The target was the valyl-tRNA synthetase modifier.

Target sequence: MKKLFAVLILAAISTQSFAMRNSMCEAKQDQREYDNCYNLAINGGMTRMKGNYSRIMSSSNVPQNEKDVIPKFHKKWLKEVEKQCGNDSVCFYDNLSDRNMEIERYMVKYNLTPM

Starting minibinder: MKSATEGLPPEERREVLRRMRSALKDAVYGLMPESAPAAARAIDRLSDEELEEYYEAGAPKLIDEMREAFQ

Computed backbone of the complex, before any changes:
Amino acid sequence: MKKLFAVLILAAISTQSFAMRNSMCEAKQDQREYDNCYNLAINGGMTRMKGNYSRIMSSSNVPQNEKDVIPKFHKKWLKEVEKQCGNDSVCFYDNLSDRNMEIERYMVKYNLTPM
Amino acid sequence: MKSATEGLPPEERREVLRRMRSALKDAVYGLMPESAPAAARAIDRLSDEELEEYYEAGAPKLIDEMREAFQ
């Protein structure tokens, strides 16, 4: 593995070595600041996700058949993340970040500007 | 200082930078929701070099600068 993910330097040798935690939060040494940082990032990421879904659903660039299935995929994604992560905020943020990156790539495909 | 993306193939570097930009945007939407759209546009205008400087070595500095600029 290259040293390409400095934010993951302390990340172990997990099979998920390409998953990236929030490096700003991982630099916090106080547990309260660490927890607050992840809660903040989650709140921000959820706001962006909702706004990006709104842009997708309101755009004539996105085919209607794809719009019709998006709410179902979102509910499935959320259920799977809740099952996987439980109350683990770091786990939830990692999944949220990955999903937002996926949504952004989808938006770029249709010439939409992500939040 | 060495960046998180130094030595990566171009495709991998672009993905790491995209994730860094996304994390900064999460932070501004969480910290300053009313100003977040303007701050997010500023983050999108950062060059790759500027983004790397802020994300790894100075992300708190960038956040503070945006709070000050968008008060």
């Amino acid at each position: 593995m290259k040293k390409l993910f400095a934010v993951l330097i302390l990340a172990a040798i997990s099979t998920q070595s390409f998953a990236m935690r929030n490096s700003m939060c991982e630099a916090k040494q106080d547990q309260r600041e660490y927890d607050n940082c992840y809660n903040l990032a989650i709140n921000g990421g959820m706001t962006r996700m909702k706004g990006n879904y709104s842009r997708i659903m309101s755009s004539s660039n996105v085919p209607q058949n794809e719009k019709d299935v998006i709410p179902k995929f979102h509910k499935k994604w959320l259920k799977e993340v809740e099952k996987q992560c439980g109350n683990d905020s770091v786990c939830f943020y990692d999944n949220l970040s990955d999903r937002n990156m996926e949504i952004e790539r989808y938006m770029v495909k249709y010439n939409l500007t992500p939040m | 200082m060495k960046s998180a993306t130094e030595g990566l193939p171009p495709e991998e570097r672009r993905e790491v930078l995209r994730r860094m930009r996304s994390a900064l945007k999460d932070a501004v939407y969480g910290l300053m929701p009313e100003s977040a759209p303007a701050a997010a546009r500023a983050i999108d205008r950062l060059s790759d070099e500027e983004l790397e400087e802020y994300y790894e070595a100075g992300a708190p500095k960038l956040i503070d600068e945006m709070r000050e600029a968008f008060q």

Every structure and every effect on binding described here came from a predictive model, and none was measured.

The first step made three edits to the starting design, our initial reference: L8K, R18F and Y29R. The variant was far less likely to bind, by the model, which could no longer place it with confidence. Binder Y29 had rested against target G44, R48 and M115, so an arginine there may have been repelled by R48. But binder R18 had also touched the target, at M101, and the edits could not be judged separately.

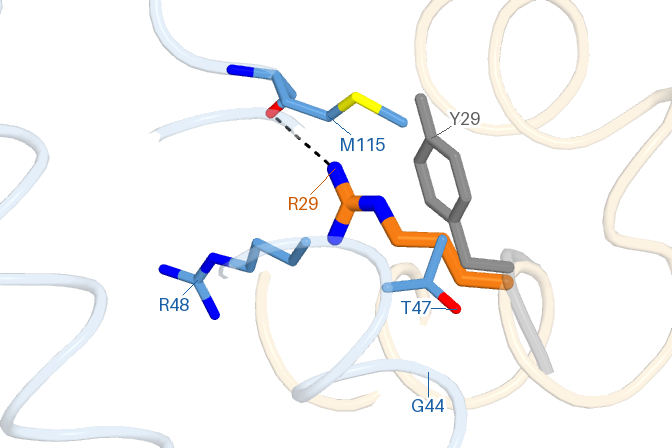
Y29R beside target G44, T47, R48 and M115, with the old side chain gray, the new one orange and the target's residues blue. Dashes in these pictures mark polar contacts in a single prediction; the text goes by what most predictions agree on, which may be fewer bonds.

Next came K25Y with E56I, and predicted affinity was about the same. The tyrosine still lay against target R48 and removed a pairing of like charges, but gave up the lysine's hydrogen bond to the target M115 backbone. In a shifted pose, binder Y29 and R41 bonded to that backbone instead, perhaps compensating. Position 56 stayed clear of the target.

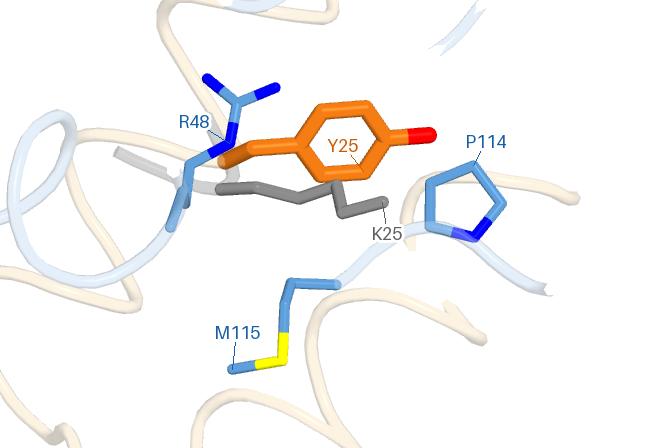
K25Y with target R48, P114 and M115.

T5W and L8Y left the modelled interaction essentially unchanged. Neither of these binder loop positions made lasting contact before or after, so the aromatic rings apparently had nothing to hold.

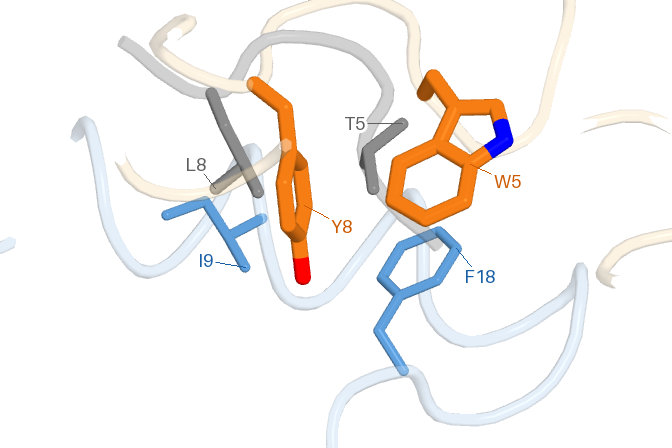
L8Y and T5W with target I9 and F18, the old binder laid onto the new pose.

The fourth step paired A27F with P37E, and the modelled interaction got stronger. In the binder's first helix, A27 had reached only target M24, whereas phenylalanine also met C25, C37 and A41, a nonpolar patch suited to a large ring. In the second helix, E37 formed a new salt bridge with target R55. Either could have outweighed the contacts lost as the pose moved, including binder K25's hydrogen bond. This design became the reference.

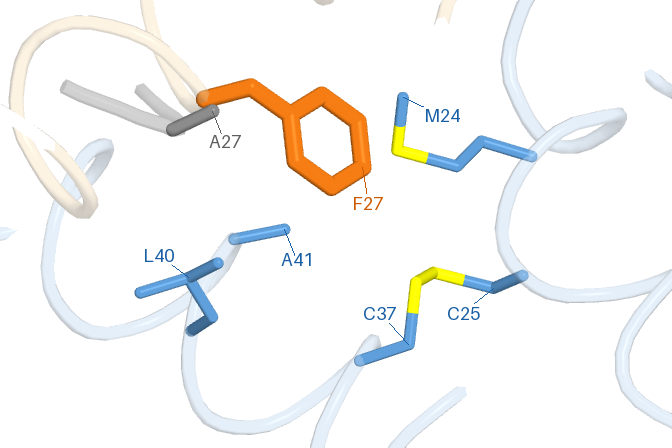
A27F with target M24, C25, C37, L40 and A41.

With R19Q and Y55F, the model saw no real difference in the likelihood of binding. Glutamine kept the contact with target M101 and took a positive charge away from target R21, but no longer reached S17. Binder position 55 lost its hydrogen bond to the target A19 backbone and now only grazed the surface. Gains and losses may have cancelled.

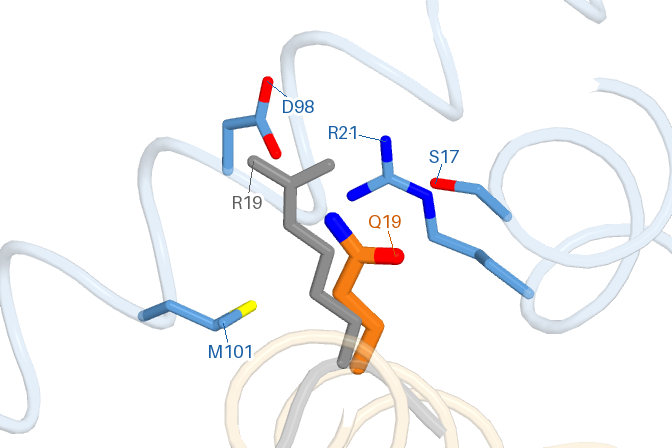
R19Q with target S17, R21, D98 and M101.

L17E with R19D was expected to reduce affinity. Binder L17 had leaned on target M20, and glutamate, a poor partner for methionine, did not. The pose shifted, and binder A4 and V16 let go of M20 too. D19 still touched target M101, though its charge may have been unwelcome near target D98.

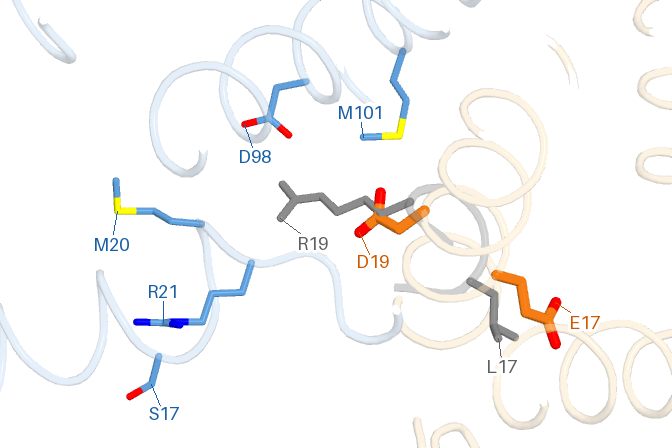
R19D and L17E with target S17, M20, R21, D98 and M101.

The seventh step, Y29H and G30A, had no clear effect on predicted affinity. Histidine preserved the tyrosine's contacts with target G44, R48 and M115 and added a hydrogen bond to the M115 backbone, suggesting that another flat ring could serve. Alanine's methyl group settled on target L40, which glycine had only brushed. Other contacts came and went as the pose adjusted, and the reference stayed.

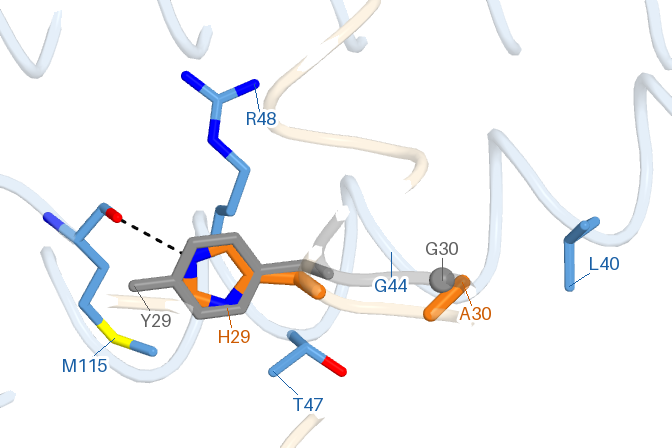
Y29H and G30A with target L40, G44, T47, R48 and M115.

After K25R and R41V, the modelled interaction got weaker. Arginine at 25 reached target M115 but still put a positive charge beside target R48. Binder R41 had lain on target T113 and hydrogen-bonded to the P114 backbone, and the short valine did neither. That loss was a plausible cause, although the binder also slipped from some contacts with target I13 and M20.

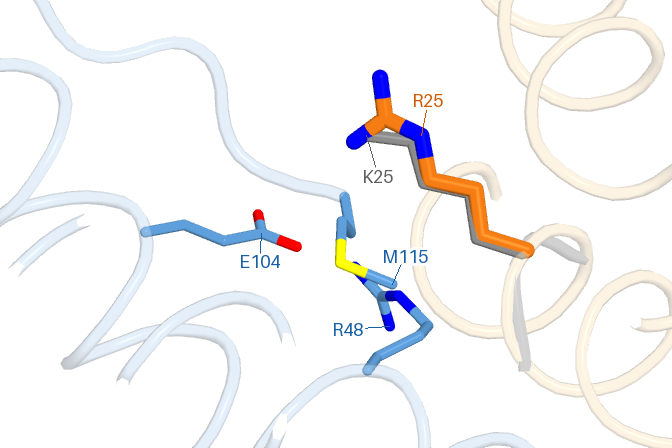
K25R with target R48, E104 and M115.

Then came L17G and K25F, for which predicted affinity was lower. Phenylalanine lay against target R48, much as tyrosine had without harm. That pointed toward the glycine, which removed the leucine's contact with target M20 and might have loosened the helix. Binder A4 and V16 again lost M20.

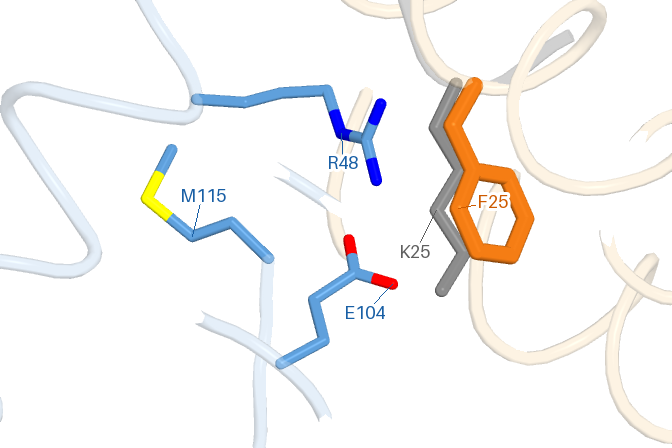
K25F with target R48, E104 and M115.

The tenth step combined E12D, R18K and R41K, and the design was less likely to bind, by the model. All three kept their charge but lost contacts: binder position 12 with target I13, 18 with M101, and 41 with T113 and the P114 backbone. Charge alone seemed insufficient, and at 41 arginine's reach and guanidinium group may have mattered.

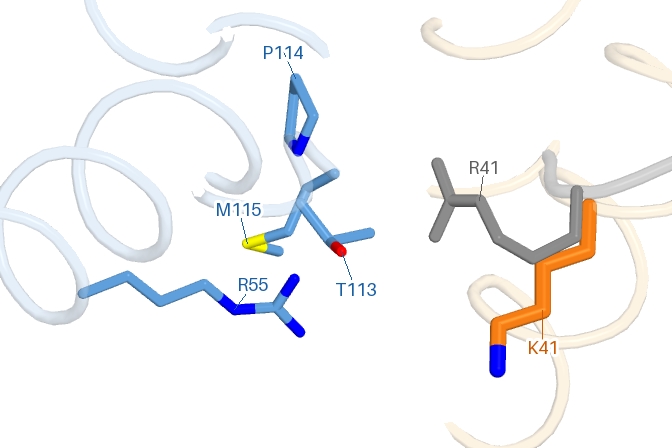
R41K with target R55, T113, P114 and M115.

D26Q and G30N were expected to reduce affinity sharply. No reliable pose emerged. Binder D26 had formed a salt bridge with target R48 and a hydrogen bond with Y93, and neutral glutamine could not supply that salt bridge. Asparagine may also have crowded position 30, close to target L40 and G44.

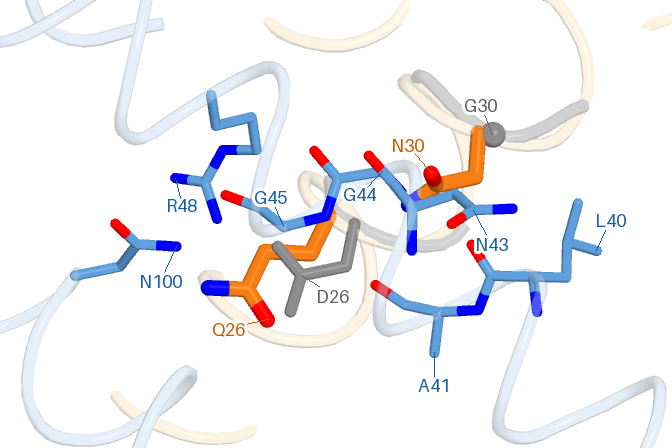
D26Q and G30N with target L40, A41, N43, G44, G45, R48 and N100, the variant laid onto the earlier design's pose.

For A4S, Y29S and P60E, predicted affinity was much lower. The model could not settle on a complex. Serine removed the ring that had covered target G44, R48 and M115, echoing the result with Y29R. Still, binder A4 had touched target Q16 and M20, and binder P60 had touched M24, so those edits may have contributed.

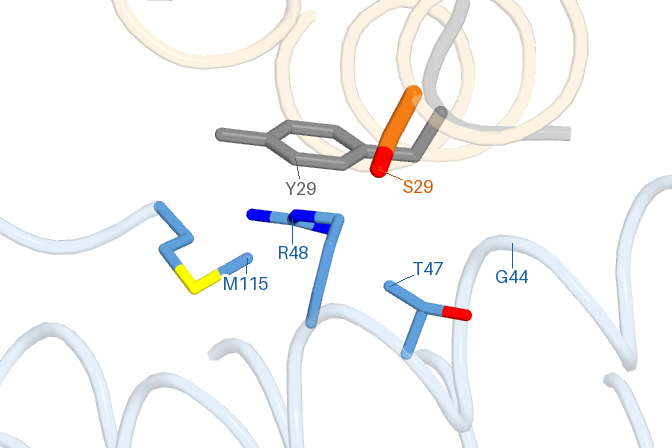
Y29S with target G44, T47, R48 and M115, the variant laid onto the earlier design's pose.

K25M, Y55G and P60L together left the design about as likely to bind, by the model. Methionine lay along target R48 without a competing charge, and leucine kept the contact with target M24. Glycine gave up the tyrosine's hold on target A19 and M20. New contacts in a shifted pose, including binder L24 with target M24, may have made up for it.

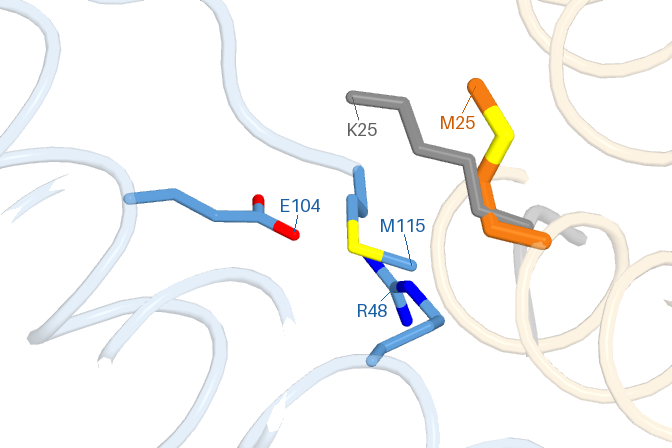
K25M with target R48, E104 and M115.

The modelled interaction also held steady with T5F, E12A and R19S. The new side chains still met target M20, I13 and M101, respectively, suggesting some latitude at these positions. Serine shed the like charge near target R21 but, as with glutamine, lost target S17.

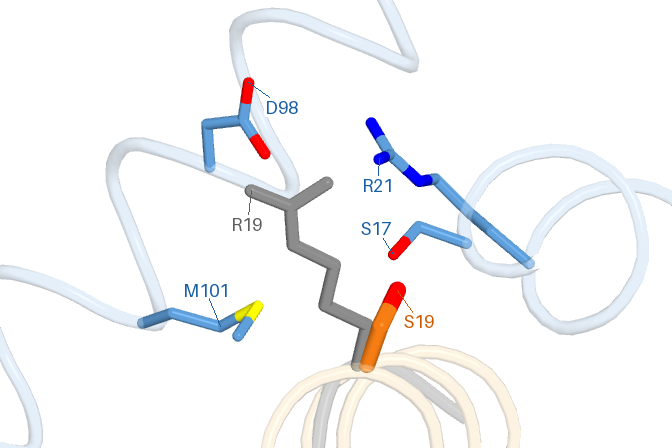
R19S with target S17, R21, D98 and M101.

The fifteenth step introduced R19H, E49D and P60E, which were expected to enhance affinity. Histidine, usually neutral, kept both target S17 and M101 while removing the like charge near R21. E60, in the binder's fourth helix, still touched target M24 and added a salt bridge to K28, which argued against P60E as the cause of the earlier collapse. Position 49 made no contact. The credit could not be divided, and all three edits entered the reference.

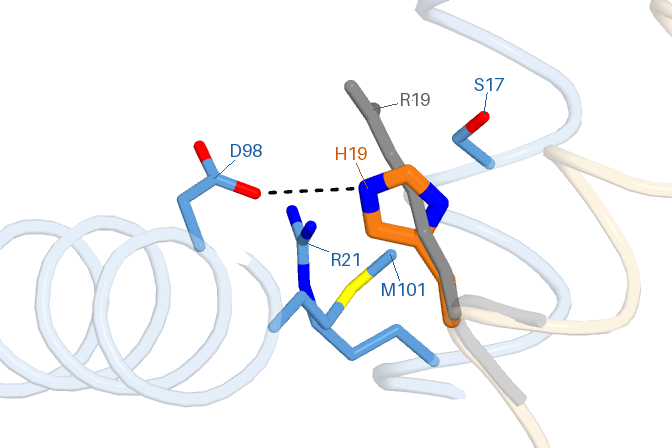
R19H with target S17, R21, D98 and M101.

With R18F and G30A, predicted affinity was higher. Binder R18 had touched target M101 and R105, with its charge close to the latter. Phenylalanine kept both contacts without the repulsion and extended to target E104. A30 again met target L40, and binder H19 gained a hydrogen bond to the target R21 backbone, although binder L17 lost target M20. G30A had brought no net gain alongside Y29H, so R18F was the likelier contributor, though it was never tried alone. Its presence here also cast more suspicion on Y29R in the first step. Both edits were kept.

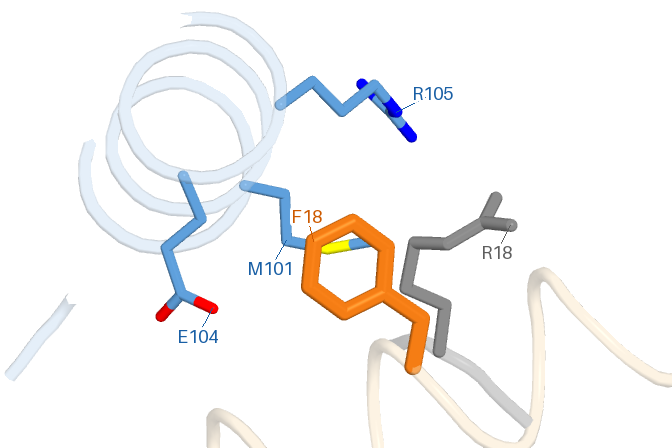
R18F with target M101, E104 and R105.

That design was the best overall, carrying R18F, R19H, A27F, G30A, P37E, E49D and P60E. By the model, it was far more likely to bind than the start, and its interface was predicted with confidence.

Final sequence: MKSATEGLPPEERREVLFHMRSALKDFVYALMPESAEAAARAIDRLSDDELEEYYEAGAEKLIDEMREAFQ

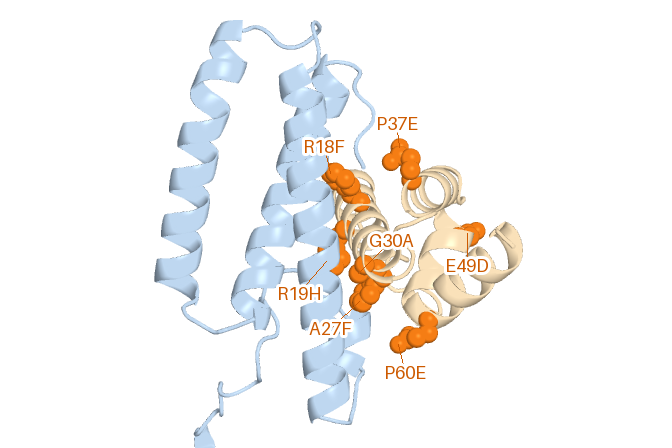
The whole final complex, with the target pale blue, the binder pale orange and side chains that differ from the start as orange spheres.

So what did this target want? The predictions favored a binder whose first helix carried most of the interface. At its center, binder S22 and the acidic D26 engaged target R48, with a ring at 29, tyrosine or histidine, alongside. Phenylalanine at 27 covered the nonpolar patch of target M24, C37, L40 and A41, supported by binder L24, L31 and a small residue at 30. Rings at binder 18 and 19 suited the surface around target M101. At the edges, the predictions favored acids at binder 15, 37 and 60, facing target R105, R55 and K28, and arginine at 41 for the target P114 backbone.

Designs fared worse in the model when they lost D26, the ring at 29, R41 or L17, although each of those losses came with other edits. Extra bulk at binder loop positions 5 and 8 brought no predicted gain, and neither did simply removing a like charge at 19 or 25. The designs the model favored added nonpolar packing or salt bridges while keeping the hold on target R48.